The target is the DUF2087 domain-containing protein from Burkholderiaceae, and the binder is a 94-residue minibinder.

Target sequence: MSDRQLETDLTIEKIATAFAPDAHYTESEISKICQLFTTDYARLRRYLVDRGVLQRQNNVYRRVLSP

Starting binder, the first baseline: MEEEEEEEEEELKELLKDLADHLVKNLNKLIKEEGLGIEGVKVEVDKDGNIYIFFRDKNGVDRRAAFAEFIALLKRLRKELIEEERRRRRRRRQ

Modelled complex:
């Protein structure tokens, strides 16, 4: 998928459905999920945090339900 | 008005189809690389945009899971592989 497609609100919403509500993930687990969508998975991981889909605390990632 | 709604709906369907095609390819690749024992992953998106994963498990049984459930399954399968390797290492030391 292109970077432009990955950054649309719809695509981000669908990527968010990969994560269970209130589940916790390691950075490795997030990176593997992001690799399903792009080879530049670190950028996508950062973008998901920046957009409020994920919350990172001490290298643990949690899905944020509706900011 | 009606034509505008049809074009938006068509654009959404195309995006979701591209997403599904991309997921099919990458999920099958990941599963094979990690040796998780699942086969034949297919991805479908319903009219409401919900993502479902169809696959054949280790026992040859066809299964269906929502996207988050499937991701959780992969996490569990990875954990089981780690425990299997741990048991093999313990046996070698006996």
């Amino acid at each position: 998928m292109s970077d432009r497609q990955l950054e649309t609100d719809l695509t981000i919403e669908k990527i968010a459905t990969a994560f269970a509500p209130d589940a916790h993930y390691t950075e490795s687990e997030i990176s593997k999920i992001c690799q399903l969508f792009t080879t530049d998975y670190a950028r996508l991981r950062r973008y998901l945090v920046d957009r409020g889909v994920l919350q990172r605390q001490n290298n643990v990632y949690r899905r944020v339900l509706s900011p | 008005m009606e034509e505008e709604e049809e074009e938006e709906e068509e654009e959404l369907k195309e995006l979701l189809k591209d997403l599904a095609d991309h997921l099919v390819k990458n999920l099958n690749k990941l599963i094979k690389e990690e040796g998780l024992g699942i086969e034949g992953v297919k991805v479908e998106v319903d009219k409401d945009g919900n993502i479902y994963i169809f696959f054949r498990d280790k026992n040859g049984v066809d299964r269906r899971a929502a996207f988050a459930e499937f991701i959780a399954l992969l996490k569990r399968l990875r954990k089981e592989l780690i425990e299997e390797e741990r048991r093999r290492r313990r046996r070698r030391r006996q």

All structures and binding outcomes here are computed, not measured, and any of them could be wrong.

Could I trouble you to assess whether p.Asp18Leu, p.Leu19Phe, p.Gly49Trp and p.Ile71Tyr together turn this binder into a better or a worse binder?
Result: A much worse binder, by prediction, so the baseline stays. In the baseline, Asp18 and Leu19 sit on helix 1: Asp18 hydrogen-bonds to target Gln5, and Leu19 packs against target Met1, Lys14 and Phe37. Gly49, on strand 2, makes a backbone hydrogen bond to target Lys14, and Ile71, on helix 2, packs against target Ala18 and Ile33. The variant gets no trustworthy modelled placement, so its new contacts can't be read. Three large aromatics arriving at once may simply not fit, but no single replacement can be blamed.

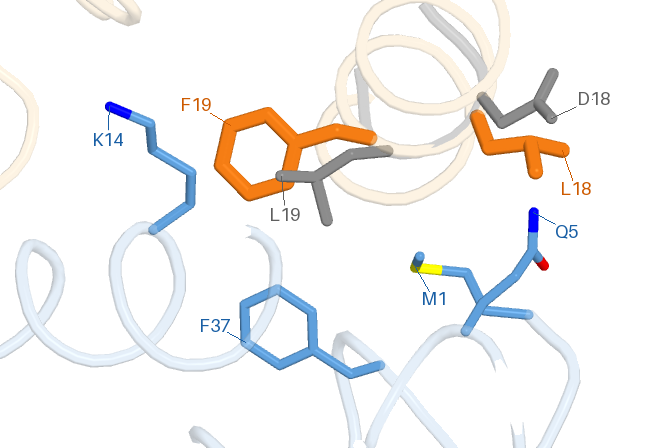
Close-up of p.Leu19Phe and p.Asp18Leu, laid onto the earlier design's pose, with the old side chains gray, the new ones orange, and target Met1, Gln5, Lys14 and Phe37 blue. Here and below, any dashes link polar atoms that lie close in one sampled model; only those that persist from model to model count as bonds in the text.

I'd be very thankful if you could tell me whether the p.Lys79Arg variant loses or gains affinity relative to the baseline.
Result: Neither gain nor loss is predicted, and the baseline is kept. Residue 79 is on helix 2, and neither Lys nor Arg holds a steady contact with the target. The replacement also keeps the positive charge, so there is little reason to expect a shift.

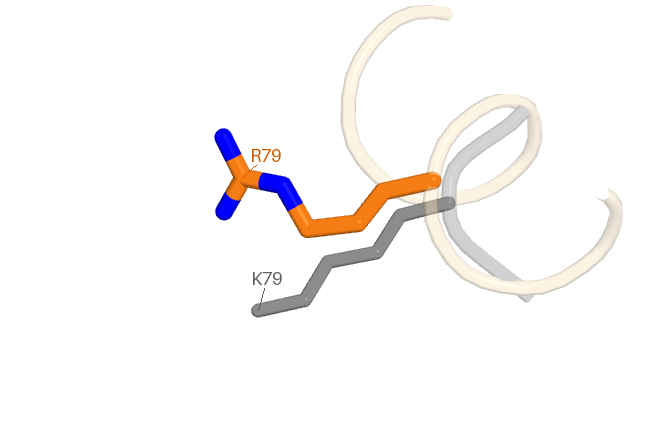
Close-up of p.Lys79Arg, with no target residue near enough to be drawn.

Is binding to the target preserved, improved, or reduced following p.Leu23Arg?
Result: Greatly reduced, the model predicts, and the baseline is unchanged. Leu23, on helix 1, packs against target Leu36 and Phe37. With Arg there, no reliable pose emerges. The likely reason is that a charged side chain is a poor match for two nonpolar neighbours.

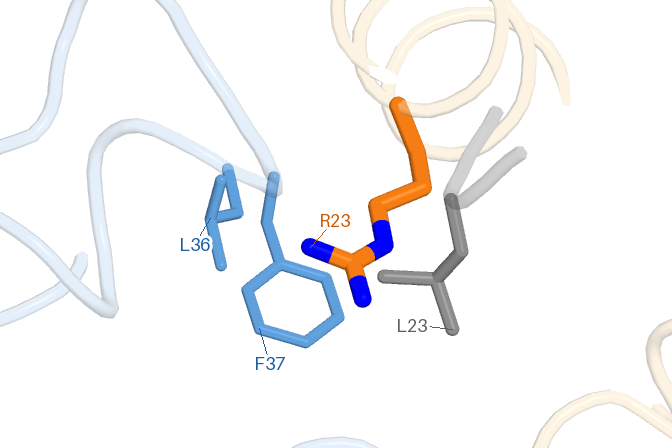
Close-up of p.Leu23Arg beside target Leu36 and Phe37.

Could I trouble you to assess whether p.Ile71Thr turns this binder into a better or a worse binder?
Result: A much better binder, by prediction, and it becomes the new baseline. On helix 2, Ile71 packs against target Ala18 and Ile33. Thr71 keeps both contacts, and its side chain adds a hydrogen bond to the backbone of target Ala18. That extra polar contact, made without giving up the packing, probably accounts for some of the gain. Elsewhere, binder Leu30 now reaches target Gln35 and Leu36.

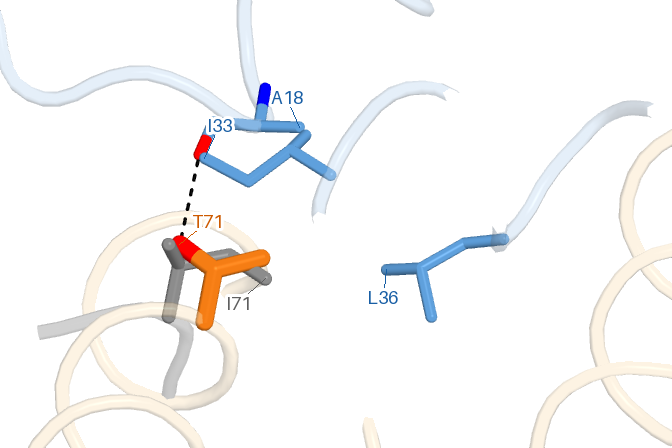
Close-up of p.Ile71Thr with target Ala18, Ile33 and Leu36.

I'd be very thankful if you could tell me whether the p.Phe67Thr variant loses or gains affinity relative to the baseline.
Result: It is predicted to lose a great deal of affinity, so the baseline stays. Phe67, on helix 2, packs against target Thr17, Ala18 and Phe37. The Thr variant has no dependable modelled pose. Thr is much smaller and not aromatic, so it probably can't fill the space Phe occupied.

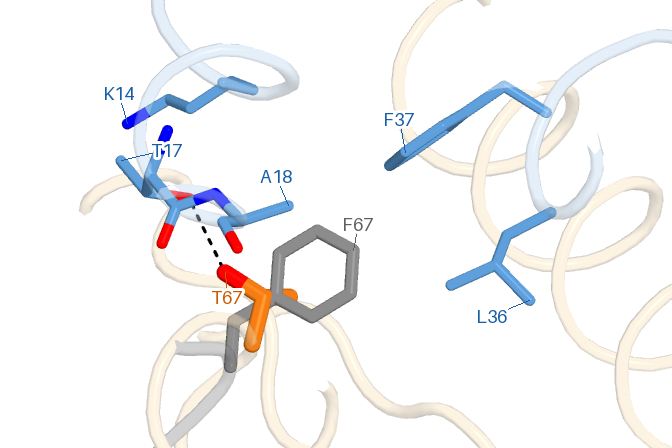
Close-up of p.Phe67Thr with target Lys14, Thr17, Ala18, Leu36 and Phe37.

Is binding to the target preserved, improved, or reduced following p.Lys75Tyr?
Result: Greatly reduced, according to the prediction, and the baseline is kept. Lys75, on helix 2, packs against target Glu29 and forms a salt bridge with it. Tyr75 still packs there but carries no charge to pair with Glu29, which is the likely cost. The salt bridge between binder Glu34 and target Lys32 also disappears from the model.

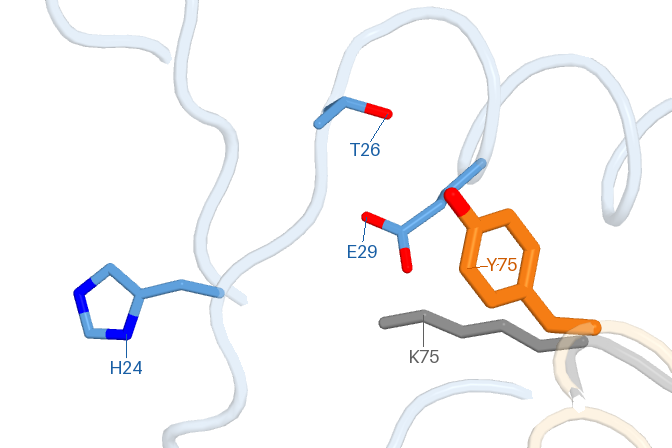
Close-up of p.Lys75Tyr with target His24, Thr26 and Glu29.

Could I trouble you to assess whether p.Glu34Lys, p.Asp48Gln, p.Ala68Leu and p.Lys75Phe together turn this binder into a better or a worse binder?
Result: A much worse binder, the model suggests, and the baseline holds. Glu34, on helix 1, pairs with target Lys32, and Lys75, on helix 2, pairs with target Glu29. Ala68, also on helix 2, shares a backbone-to-backbone hydrogen bond with target Thr17 and packs on target Ala20, while loop residue Asp48 only grazes target Lys14. No trustworthy pose comes back. Both salt bridges lose the charge they depend on, a plausible cause, though the four effects can't be separated.

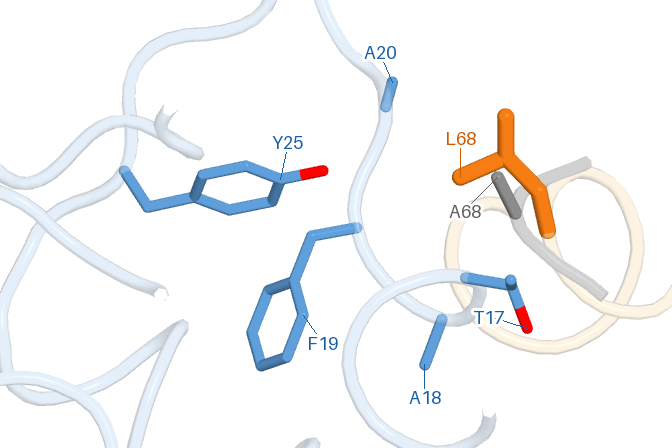
Close-up of p.Ala68Leu, laid onto the earlier design's pose, with target Thr17, Ala18, Phe19, Ala20 and Tyr25.

I'd be very thankful if you could tell me whether the variant carrying p.Asn26Ala, p.Asp48Asn, p.Ala68Ile and p.Lys75Met loses or gains affinity relative to the baseline.
Result: It is predicted to lose much affinity, and the baseline remains. Asn26, on helix 1, packs on target Leu36 and hydrogen-bonds to its backbone; Ala26 keeps only the packing. Asn48 grazes target Lys14 much as Asp48 did. Ile68 loses the backbone hydrogen bond to target Thr17 but touches target Phe19 and Ala20. Met75 packs on target Glu29, Lys32 and Ile33 without a salt bridge. Lost polar pairing may outweigh the added packing, but the replacements came as a set.

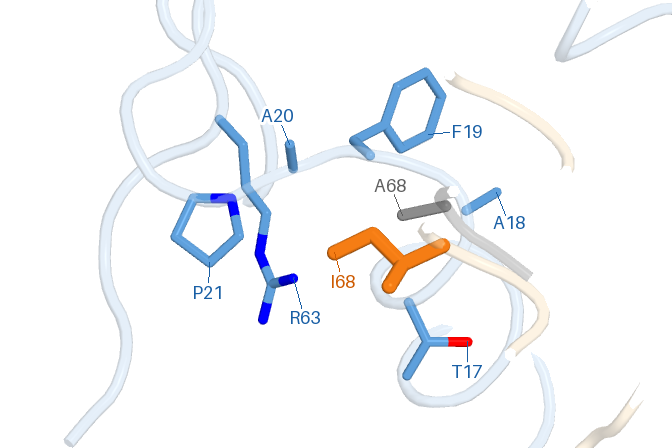
Close-up of p.Ala68Ile with target Thr17, Ala18, Phe19, Ala20, Pro21 and Arg63.

Is binding to the target preserved, improved, or reduced following p.Leu23Phe?
Result: Greatly reduced, by prediction, so the baseline stands. On helix 1, Phe23 packs against target Leu36 and Phe37 just as Leu23 does. Binder Asn26 even gains a hydrogen bond to the backbone of target Phe37, although the Glu34 salt bridge to target Lys32 is lost. These contacts don't clearly explain so large a drop.

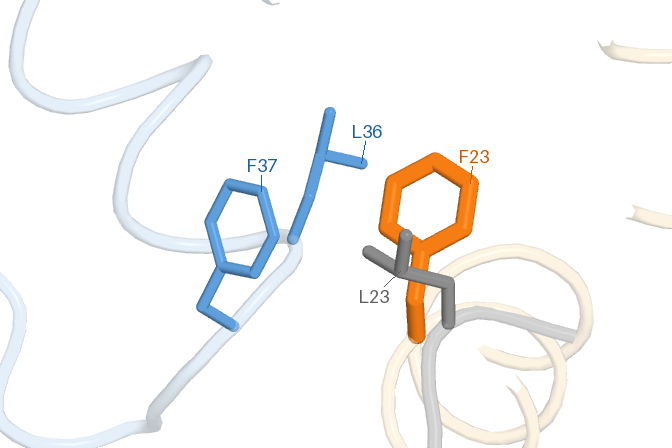
Close-up of p.Leu23Phe with target Leu36 and Phe37.

Could I trouble you to assess whether p.Arg78Asp turns this binder into a better or a worse binder?
Result: A much worse binder, the prediction says, and the baseline is kept. Arg78, on helix 2, packs against target Lys32 despite their like charges. Asp78 replaces that with a salt bridge to Lys32, which looks favorable on paper. Binder Leu30 loses its contacts with target Gln35 and Leu36, but the contact changes alone don't account for the result.

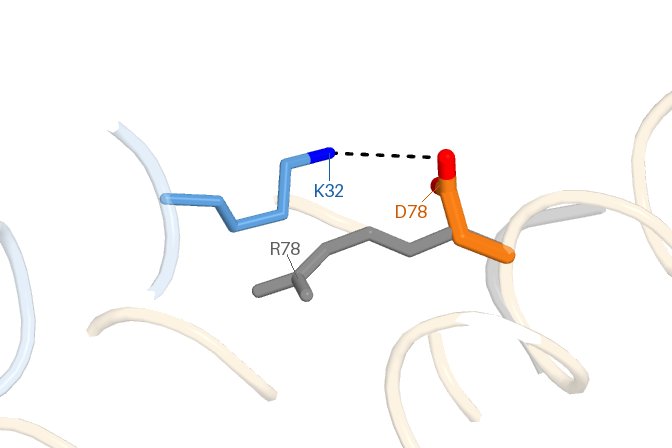
Close-up of p.Arg78Asp with target Lys32.

I'd be very thankful if you could tell me whether the p.His22Thr variant loses or gains affinity relative to the baseline.
Result: It is predicted to gain affinity, and it becomes the new baseline. His22, on helix 1, packs on target Met1 and Phe37 and hydrogen-bonds to the backbone of Phe37. Thr22 keeps the packing but not the hydrogen bond. Nearby, binder Leu15 gains contacts with target Gln5 and Thr8, and Leu16 gains one with target Leu10. The smaller side chain may let its neighbours settle better.

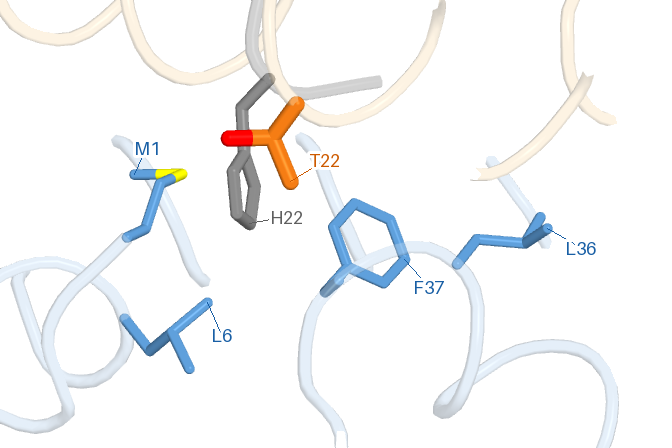
Close-up of p.His22Thr with target Met1, Leu6, Leu36 and Phe37.

Is binding to the target preserved, improved, or reduced following p.Gly49Leu?
Result: Preserved, as far as the model can tell, and the baseline doesn't change. Residue 49, on strand 2, meets target Lys14 through a hydrogen bond from its own backbone. That bond survives the replacement, which probably explains why the added side chain matters little.

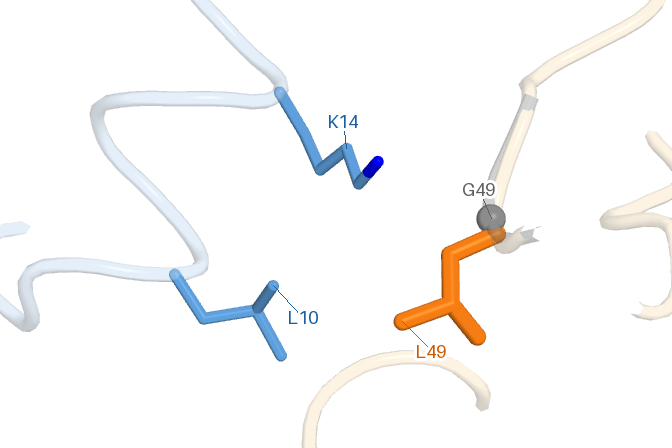
Close-up of p.Gly49Leu with target Leu10 and Lys14.

Could I trouble you to assess whether p.Asp18Glu turns this binder into a better or a worse binder?
Result: Neither; the prediction has it comparable, and the baseline stays. On helix 1, Glu18 keeps the hydrogen bond to target Gln5 and adds packing on target Met1. The two side chains share a charge and differ modestly in length, which fits the small effect.

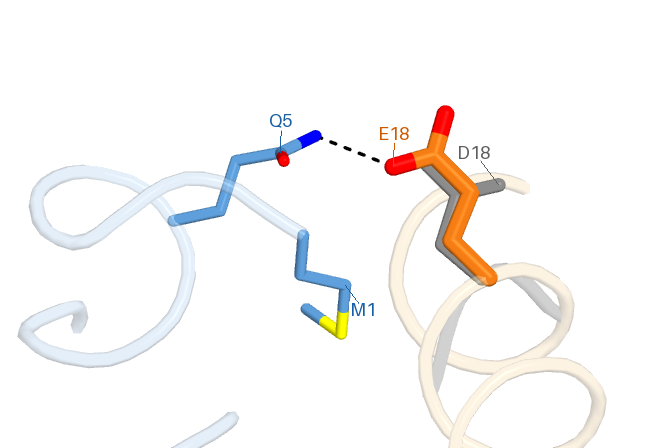
Close-up of p.Asp18Glu with target Met1 and Gln5.

I'd be very thankful if you could tell me whether the p.Ile51Phe variant loses or gains affinity relative to the baseline.
Result: It is predicted to lose affinity, and the baseline is kept. Residue 51, on strand 2, packs on target Lys14 either way. On helix 1, however, Leu15 loses target Thr8, Leu16 loses target Leu10, and Asp18 loses its hydrogen bond to target Gln5. Bulkier Phe may be disturbing these neighbours.

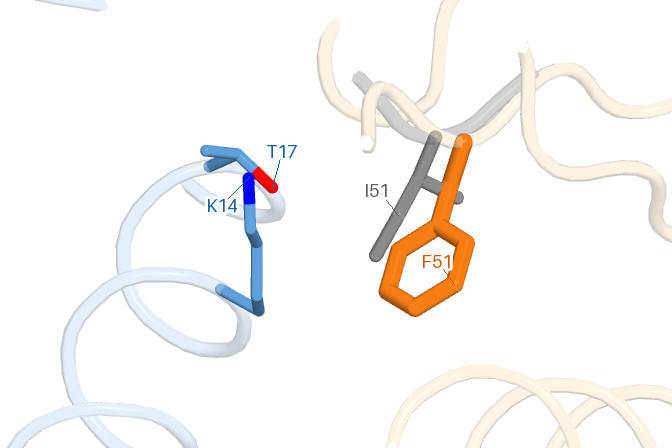
Close-up of p.Ile51Phe with target Lys14 and Thr17.

Is binding to the target preserved, improved, or reduced following p.Leu12Met, p.Leu16Glu, p.Leu23Tyr and p.Asn26Gln together?
Result: Greatly reduced, in the model's estimate, so the baseline stands. All four sit on helix 1. Leu12 packs on target Leu10, Leu16 on target Leu10 and Lys14, and Leu23 on target Leu36 and Phe37, while Asn26 packs on target Leu36 and bonds to its backbone. The variant has no reliable pose. A charged Glu16 near nonpolar Leu10 could hurt, but the set can't be untangled.

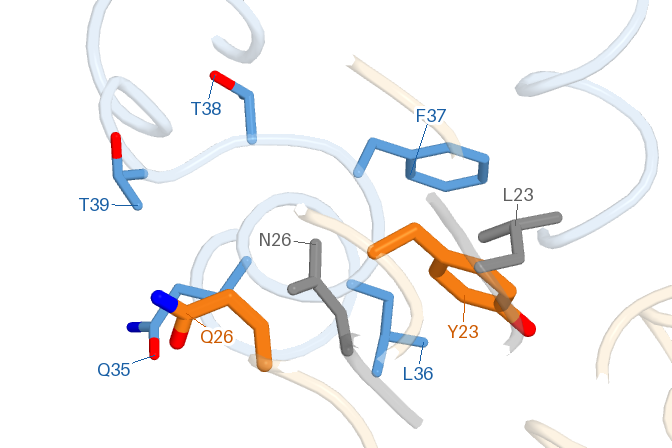
Close-up of p.Asn26Gln and p.Leu23Tyr with target Gln35, Leu36, Phe37, Thr38 and Thr39.

Could I trouble you to assess whether p.Leu12Asn, p.Leu15Met, p.Leu27Tyr and p.Arg78Tyr together turn this binder into a better or a worse binder?
Result: A worse binder, by prediction, and the baseline remains. On helix 1, Asn12 still packs on target Leu10, Met15 keeps target Thr8 and Leu10 but loses Gln5, and Tyr27 still packs on target Leu36. On helix 2, Tyr78 still packs on target Lys32. Nearby, Thr22 loses target Met1 and Leu23 loses target Leu36. Polar Asn against nonpolar Leu10 may be one weakness among several.

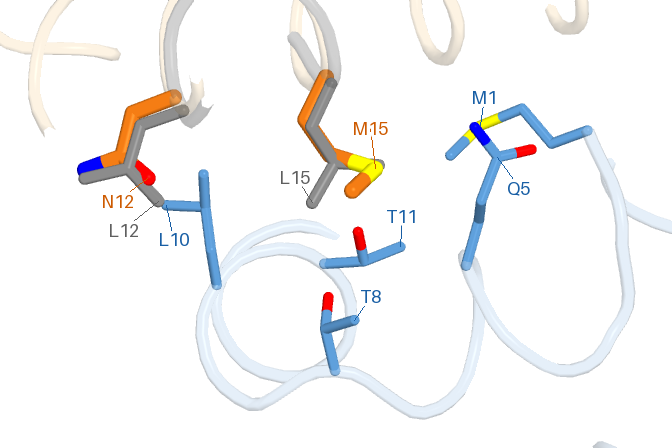
Close-up of p.Leu15Met and p.Leu12Asn with target Met1, Gln5, Thr8, Leu10 and Thr11.

I'd be very thankful if you could tell me whether the variant with p.Leu12Phe, p.Leu23Phe, p.Asp48Ser and p.Gly49Glu loses or gains affinity relative to the baseline.
Result: It is predicted to lose affinity, and the baseline is kept. Phe12 and Phe23, on helix 1, hold the same target contacts as the Leu residues they replace. Loop residue Ser48 no longer touches the target steadily. Glu49, on strand 2, keeps its backbone hydrogen bond and adds a salt bridge to target Lys14. Against that, Leu15 loses target Gln5 and Thr8, and Asp18 loses its bond to Gln5. Whatever the new charge pair offers, it doesn't rescue the set.

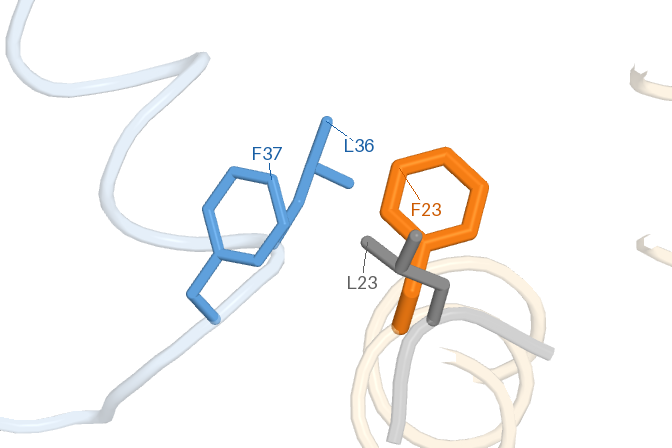
Close-up of p.Leu23Phe with target Leu36 and Phe37.

Is binding to the target preserved, improved, or reduced following p.Leu15Ile, p.Leu27Ala, p.Leu30Val and p.Ala72Leu together?
Result: Improved, the model predicts, and this variant becomes the baseline. On helix 1, Ile15 keeps target Leu10 but drops Gln5 and Thr8, Ala27 only brushes target Leu36, and Val30 loses target Gln35. On helix 2, Leu72 gains packing on target Ala20, where Ala72 had no steady contact. Thr22 also gains a hydrogen bond to the backbone of target Met1. The new nonpolar contact at Ala20 may help, but the credit can't be assigned to one replacement.

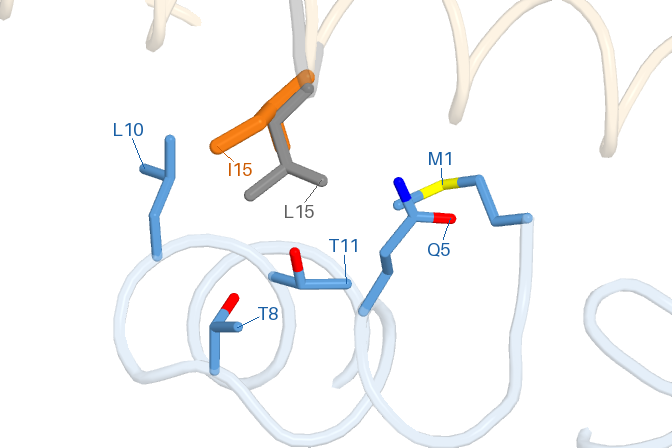
Close-up of p.Leu15Ile with target Met1, Gln5, Thr8, Leu10 and Thr11.

That last variant is the best design overall, and it is predicted to bind far better than the starting binder.

Final binder: MEEEEEEEEEELKEILKDLADTLVKNANKVIKEEGLGIEGVKVEVDKDGNIYIFFRDKNGVDRRAAFAEFTLLLKRLRKELIEEERRRRRRRRQ

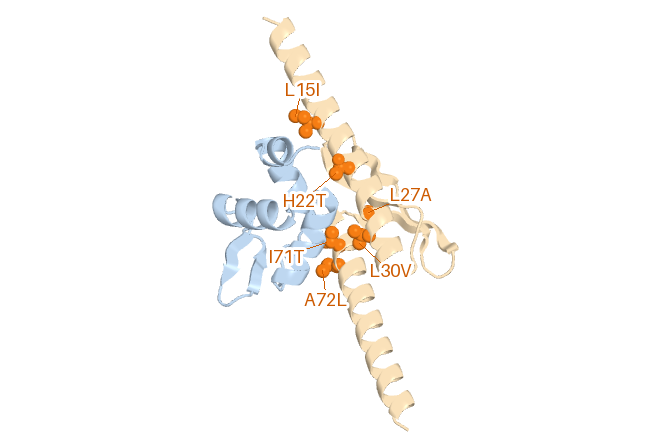
The whole final complex, with the target pale blue, the binder pale orange, and side chains that differ from the start shown as orange spheres.

What does this target want from a binder? The predictions favor a helix 1 with nonpolar side chains at 12, 15, 16, 19 and 23, facing target Leu10, Lys14, Leu36 and Phe37. Position 23 is the strictest: Leu is favored, and both Arg and Phe fare much worse alone. Asn26 looks worth keeping for its bond to the Leu36 backbone, though it was only replaced alongside others. Position 22 favors small, polar Thr over His, and position 18 accepts either acid.

On helix 2, the predictions favor aromatic Phe67, small Ala68 and Thr71, which pairs packing with a hydrogen bond. They also favor Lys75 opposite target Glu29, and Arg78 even though its neighbour is Lys32. The case for Ala68 rests on grouped replacements only, as does that for Leu72 and for Glu34 opposite Lys32. On strand 2, Gly49 works through its backbone and tolerates Leu, while Ile51 is favored over Phe.

What to avoid is charge at position 23, loss of the positive charge at 75, and extra bulk where the fit is already close. A contact that survives, or even a new salt bridge, is no guarantee of a better prediction.